The target is a response regulatory domain-containing protein from Thermaceae: MPRILVIDDDPGVVNFLRRGLSLEGFEVWTATEGLAGLEVFEQVEPHLVILDRRLVGMGGLEVLERLRAAHPQVPVVLLSGSDPKPGEQVNPDVTYLVKPVNFDILISTIRSLLQGRGSNAT

The starting binder is a nanobody: QVQLVESGGGLVQAGGSLRLSCAASRSESPFYFMGWYRQAPGKQRELVADIFRSGVPEYADSVKGRFTIARDNAKNTAYLQMNSLKPEDTAVYYCNAFSFGGGRPSLWGQGTQVTVSS

Predicted starting complex, target first:
Amino acid sequence: MPRILVIDDDPGVVNFLRRGLSLEGFEVWTATEGLAGLEVFEQVEPHLVILDRRLVGMGGLEVLERLRAAHPQVPVVLLSGSDPKPGEQVNPDVTYLVKPVNFDILISTIRSLLQGRGSNAT
Amino acid sequence: QVQLVESGGGLVQAGGSLRLSCAASRSESPFYFMGWYRQAPGKQRELVADIFRSGVPEYADSVKGRFTIARDNAKNTAYLQMNSLKPEDTAVYYCNAFSFGGGRPSLWGQGTQVTVSS
């Protein structure tokens, strides 16, 4: 059963995603702060992280940088309220989704990333 | 902008009951997901109960068997029936709702005070 970590400082959002992703067959952990999210990551070793860019005292991009330094293979879906700036650092292992995100699109994105992680060598 | 309005809070004796309501400020499609949260002074806001538009509920362990969440999709309203109230249930109760296509991504109500006296 794939393990997903959700990091978002809105408790309604983390609860919604926990409930919705659990119904889709995932095990879900949540954190409402960036540093706590990194601690949960180390305990759980999730297969994918859903990360809000504009969240917590430690910003989502800093959390992402730390995850990439220590765990470069784990897919990250970055949720943002706005488009990435032109020329902003592009991370090929990060999928950017702009809010509002249709839940069905989020599910298909997660499943695609988890399948590609296991089989895509090229 | 749609707002959530909670009602039904108040002062009640331990062992008593209250029913909270949460309604949208204007007509719109039923929310996909609604929930009740509570926050006591000095504590973090915690989940009490939530419910999908389909009617599938979930409860925090501390309220299972005492509280019942329900919704009326025609009125786009969630209800929290609180029975066998205890002093530790004292908190401000907040409603939260989640719709497809919204911005950042959930609506919060202003809260309604529930006070349970021993």

Residues are numbered sequentially along each chain, not by an antibody scheme. Every structure and binding outcome here is computed rather than measured.

The site spans the target's helical stretch from P11 to E24, the adjoining D10, and a loop from K99 to N102 that leads into another helix at F103. The binder's CDR1 residues Y32 and F33 rest on target F16. In CDR2, D50 and E58 form salt bridges with target R19, while F52 lies against target R19, G20 and L23. Framework residues meet target D10, P11 and N15, and CDR3 reaches target D10, V13, F16 and F103.

Each variant carries mutations in the binder and is compared with the baseline, the best design so far.

## Variant 1

Q: Predict the consequence of N96P/F100M/R104S for target engagement.

A: Probably much weaker engagement. In the baseline's CDR3, F100 packs against target F103, while N96 and R104 only graze target G12 and K99. The variant has no reliable modelled pose. Proline might distort the base of the loop, but the three effects cannot be separated.

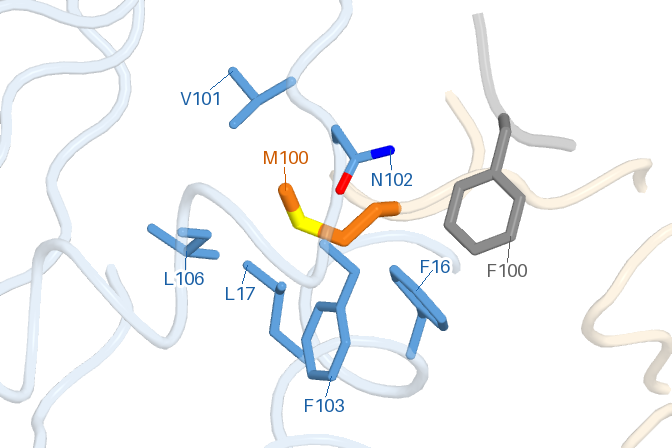
F100M is overlaid on the baseline pose near target F16, V101 and F103, with the old side chain gray, the new one orange and target residues blue. These views use one predicted model apiece and draw its polar contacts as dashes; the text goes by what most predictions agree on, which may be fewer bonds.

## Variant 2

Q: What is the expected binding outcome of F98H?

A: Probably improved binding. Histidine keeps this CDR3 position against target V13 and F16 and adds a hydrogen bond to the backbone of target G12. A ring that both packs and hydrogen-bonds seems to suit the spot. Binder F100 also gains a backbone hydrogen bond with target F103 and contact with target D104. F98H joins the baseline.

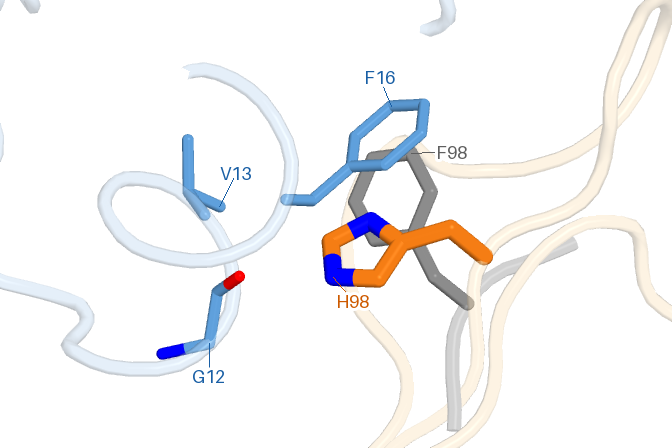
F98H is shown with target G12, V13 and F16.

## Variant 3

Q: Does D50W/V56W/H98W improve complementarity at the interface with the target?

A: No, predicted binding worsens sharply, and no dependable pose emerges. Tryptophan cannot reproduce binder D50's salt bridge to target R19, and it is much bulkier than H98 or V56, which only brushes that arginine. Lost charge and crowding are both plausible causes.

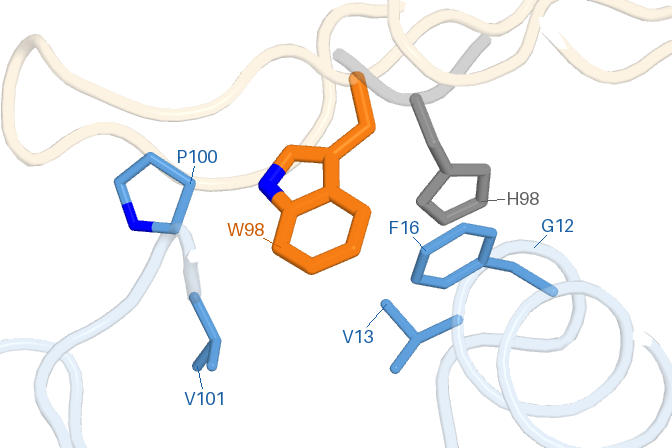
H98W is shown with target G12, V13 and F16.

## Variant 4

Q: Statement: D50E/V56L/S106R would impair recognition of the target. True?

A: True, recognition is predicted to suffer badly, leaving the pose uncertain. Glutamate keeps the charge of binder D50, but its extra length may not suit bonding to both target N15 and R19. Binder V56 and S106 make only faint contacts, yet their larger replacements could also be responsible.

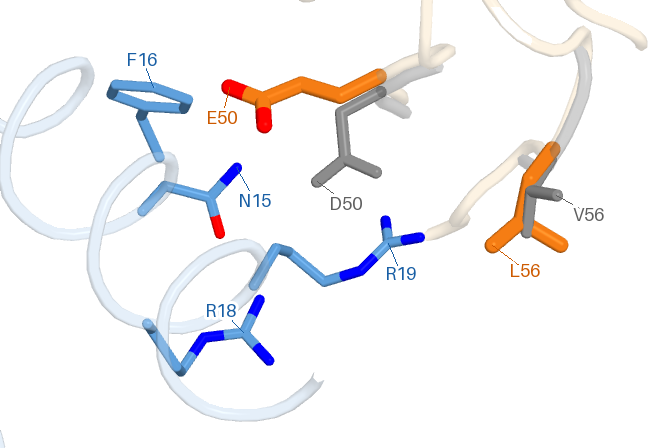
D50E/V56L is overlaid on the baseline pose beside target N15, R18 and R19.

## Variant 5

Q: Predict the consequence of E58S/N96T/R104K for target engagement.

A: Probably far weaker engagement, with no settled pose. Binder E58 forms salt bridges with target R18 and R19, which a short, neutral serine cannot do. Binder N96 and R104 hardly meet the target, so the lost acid is a reasonable but unproven suspect.

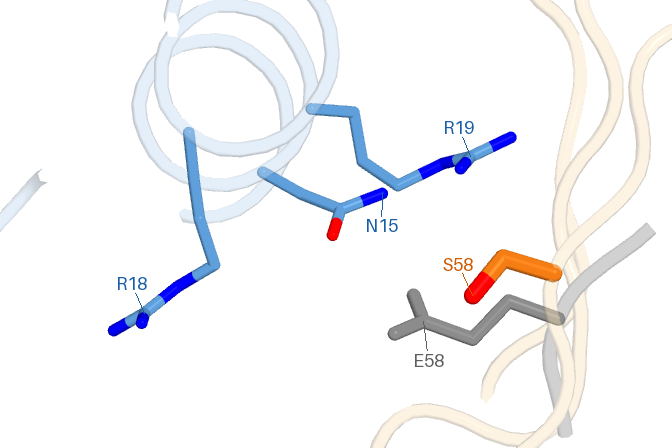
E58S is shown with target N15, R18 and R19.

## Variant 6

Q: What is the expected binding outcome of G101E?

A: Probably greatly diminished binding. Binder G101 just brushes target N102, and the glutamate finds no lasting partner. The neighbouring backbone hydrogen bond between binder F100 and target F103 disappears. Glycine may permit a CDR3 backbone shape that glutamate disfavors.

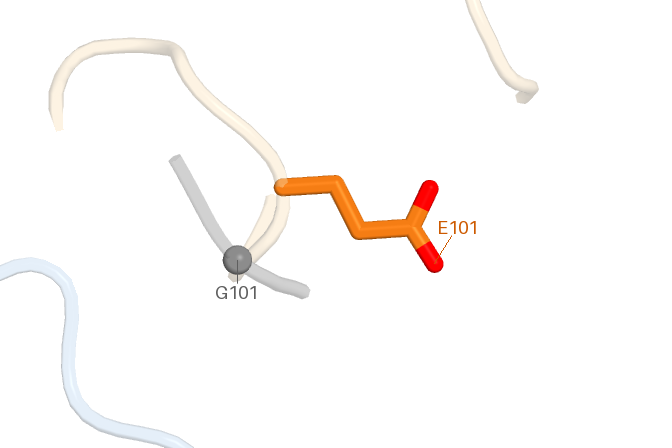
G101E is shown with the baseline binder overlaid on the new pose and no target residue near enough to draw.

## Variant 7

Q: Does E58R/H98N/S106N improve complementarity at the interface with the target?

A: No, binding is expected to be much worse, and the binder cannot be placed with confidence. E58R puts a positive charge where an acid paired with target R18 and R19. H98N removes the ring lying on target V13 and F16, while S106N alters a marginal contact. Repulsion may contribute, but it is not tested alone.

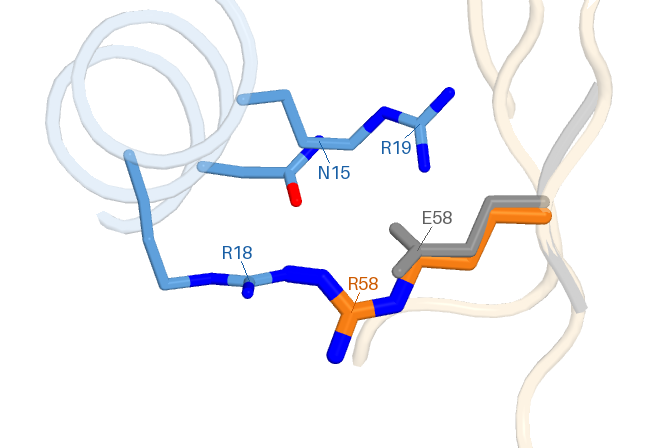
E58R is shown with target N15, R18 and R19.

## Variant 8

Q: Statement: F33L/G102L/S106N would impair recognition of the target. True?

A: True, a large loss is predicted. Binder L102 nestles against target F16, L17, L79, V101 and L106 and forms a backbone hydrogen bond with that valine, where glycine had no stable contact. Binder N106 hydrogen-bonds to target D10.

However, binder L33 keeps target F16 but loses R19, binder F52 leaves target G20, and binder F100 loses its backbone bond to target F103. New contacts evidently need not make up for disturbed ones.

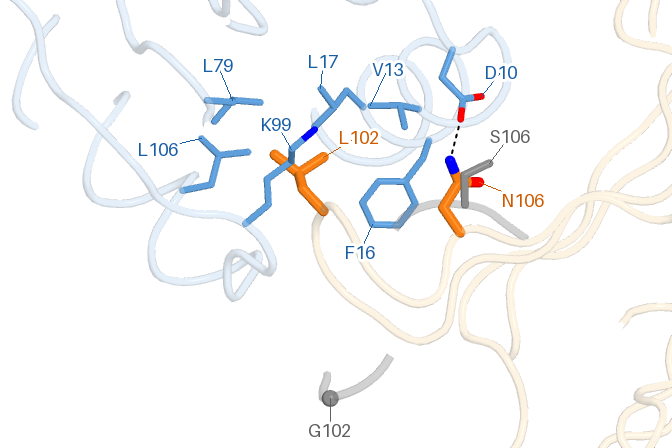
G102L/S106N is shown near target D10, F16, L17 and L106, with the baseline binder overlaid on the new pose.

## Variant 9

Q: Predict the consequence of F33R/G101S/G102L for target engagement.

A: Probably much weaker engagement, without a trustworthy pose. F33R replaces a ring packed on target F16 and R19 with a positive charge that could repel the arginine. The other mutations replace two CDR3 glycines that have little target contact, possibly restricting the loop. No single cause stands out.

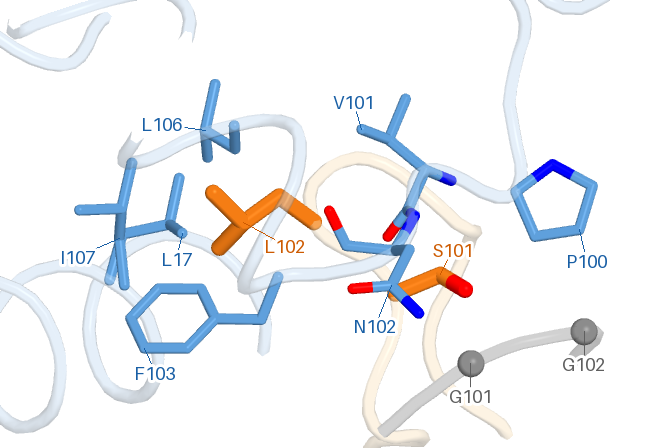
G101S/G102L is overlaid on the baseline pose near target V101, N102 and F103.

## Variant 10

Q: What is the expected binding outcome of S106T?

A: Probably unchanged binding. Binder S106 skims target D10 and V13, and threonine skims only V13. Binder V56 gains a hydrogen bond from its backbone to target R19, while H98 loses its packing on target V13. These shifts appear to balance, and the baseline keeps serine.

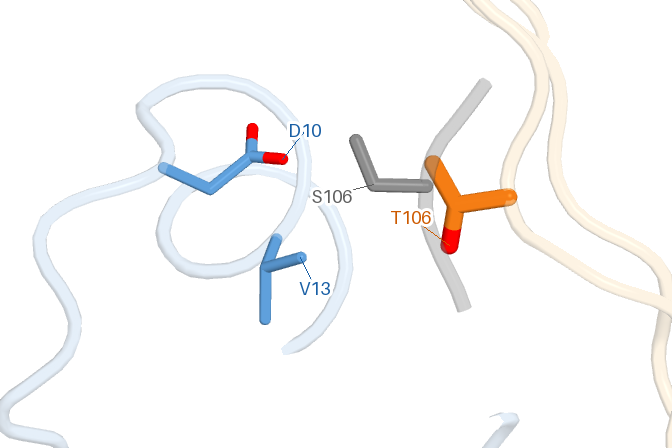
S106T is shown with target D10 and V13.

## Variant 11

Q: Does G103F/R104T/P105E improve complementarity at the interface with the target?

A: Yes, modelled binding improves. Binder G103 and R104 only grazed target P100. The new phenylalanine settles among target F16, L17, V101, N102, F103 and L106, a largely hydrophobic patch, and forms a backbone hydrogen bond with target V101. Binder T104 packs on target K99 and V101 and also hydrogen-bonds to the valine's backbone.

Binder E105 makes no steady contact, giving up proline's packing on target P100. Burying the ring plausibly helps, but the credit belongs to the set, and all three mutations enter the baseline.

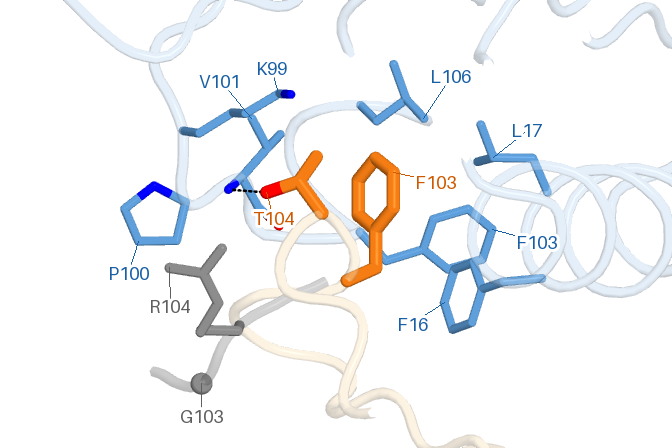
G103F/R104T is shown near target F16, L17, K99 and V101, with the previous binder overlaid on the new pose.

## Variant 12

Q: Statement: F100R would impair recognition of the target. True?

A: Not true; recognition is predicted to improve. Arginine preserves the backbone hydrogen bond with target F103 and the packing on target F103 and D104, then adds a salt bridge to D104. Its long chain apparently stands in for the ring while its tip reaches the acid. Although binder G101 loses a backbone bond to target N102, F100R is carried forward.

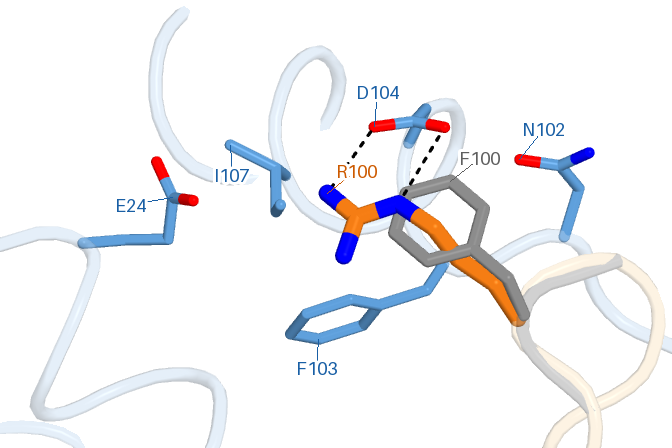
F100R is shown with target N102, F103 and D104.

## Variant 13

Q: Predict the consequence of R100T for target engagement.

A: Probably weaker engagement. Threonine retains the backbone bond and packing with target F103 but loses both the salt bridge and the packing with target D104. This supports the idea that length and positive charge help here. The baseline keeps arginine.

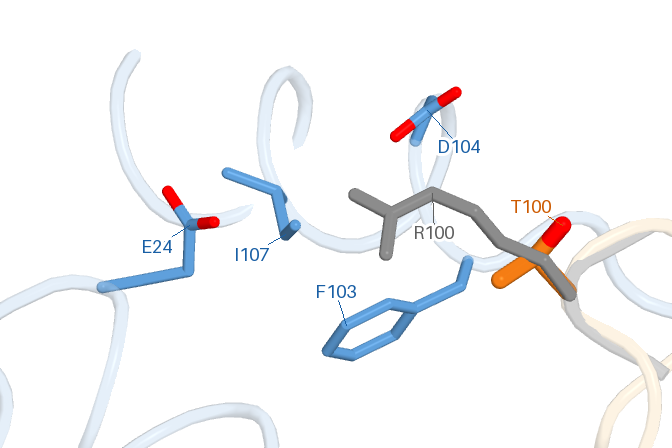
R100T is shown with target F103, D104 and I107.

## Variant 14

Q: What is the expected binding outcome of P57G?

A: Probably unchanged binding. Proline and glycine at this CDR2 position both make only glancing contact with target R19, so the proline ring seems to contribute little. Framework Y37 gains packing on target P11 without evident benefit. The baseline stays.

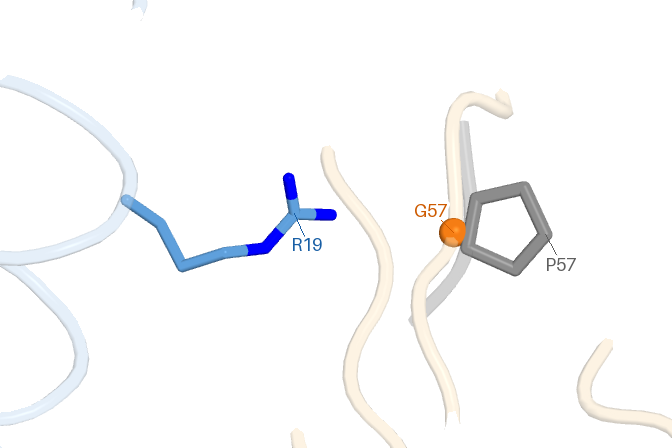
P57G is shown with target R19.

## Variant 15

Q: Does F33D improve complementarity at the interface with the target?

A: No, computed binding worsens greatly. Binder F33 covers target N15, F16 and R19, whereas aspartate scarcely reaches F16 and forms no salt bridge with R19. Binder Y37 also loses its hydrogen bond to target N15, bonding to the target P11 backbone instead. The broad ring seems important, consistent with the losses in variants containing F33L or F33R.

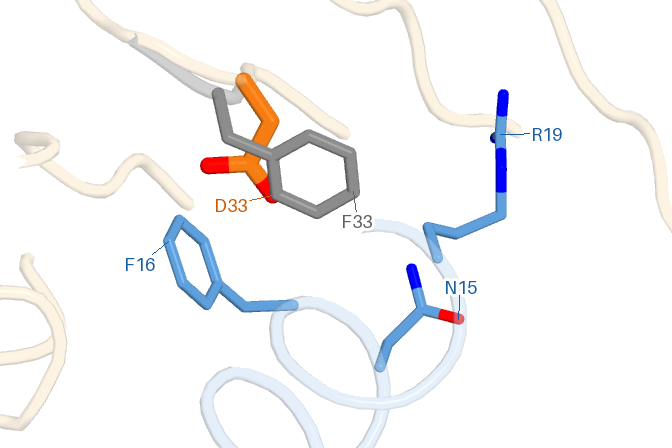
F33D is shown with target N15, F16 and R19.

## Variant 16

Q: Statement: Y32S/D50Y/S106G would impair recognition of the target. True?

A: True, recognition is expected to fall steeply, and no convincing pose results. The mutations remove binder Y32's ring from target F16, D50's charge from beside target R19, and the S106 hydroxyl, now hydrogen-bonded to target D10. Any of these could matter.

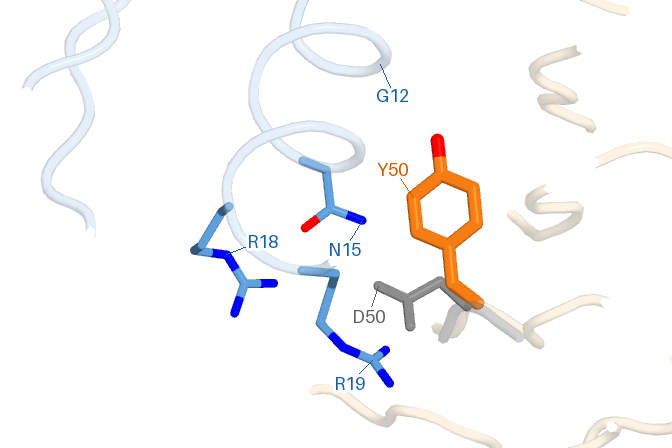
D50Y is overlaid on the baseline pose near target N15, R18 and R19.

## Variant 17

Q: Predict the consequence of T104G for target engagement.

A: Probably weaker engagement. Glycine gives up threonine's packing on target K99 and V101 and its hydrogen bond to the V101 backbone, offering only a bond from its own backbone to K99. Binder F103 also loses contact with target V13. Threonine may help brace CDR3 against the target loop, and it stays.

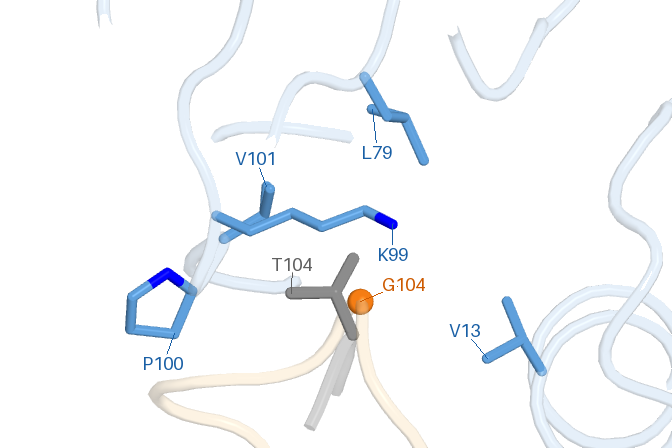
T104G is shown with target V13, K99 and V101.

## Variant 18

Q: What is the expected binding outcome of G102M?

A: Probably unchanged binding. Binder G102 lightly touches target P100, V101 and N102, while methionine packs on P100 alone. In this baseline the position appears to tolerate a side chain without profiting from it, so glycine remains.

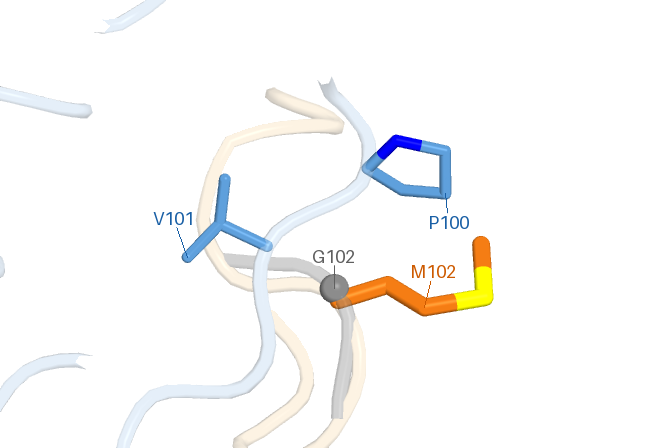
G102M is shown with target P100 and V101.

## The final design

The best design overall carries F98H/F100R/G103F/R104T/P105E, all in CDR3. It has a confidently modelled interface and is predicted to bind far better than the starting nanobody.

Its sequence is: QVQLVESGGGLVQAGGSLRLSCAASRSESPFYFMGWYRQAPGKQRELVADIFRSGVPEYADSVKGRFTIARDNAKNTAYLQMNSLKPEDTAVYYCNAHSRGGFTESLWGQGTQVTVSS

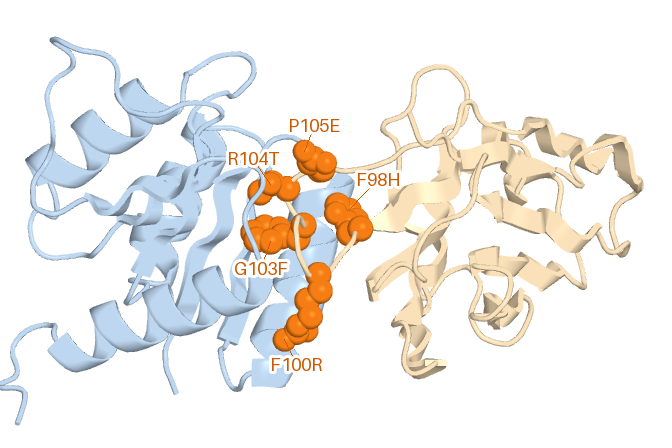
The whole final complex is shown with the target pale blue, the binder pale orange and the side chains that differ from the start as orange spheres.

## What this target wants

Along the target's N15 to L23 stretch, the predictions favor keeping the binder's aromatic Y32, F33 and F52, with the acids D50 and E58 facing target R19 and E58 also reaching R18. Only F33 is tested alone, though every variant altering either acid fares much worse.

In CDR3, they favor histidine at 98 to pack and hydrogen-bond beside target G12, and arginine at 100 to pair with target D104. They also favor phenylalanine at 103 in the hydrophobic patch around target F16, L17 and L106, together with threonine at 104 against target V101. The phenylalanine's individual contribution remains an inference.

The predictions argue against aspartate at binder position 33, against trading the flexible G101 for glutamate, and against shortening R100 or stripping away T104's side chain. Peripheral changes such as P57G, G102M and S106T make little predicted difference. Extra contacts appear most useful when the existing packing and backbone hydrogen bond to target F103 survive.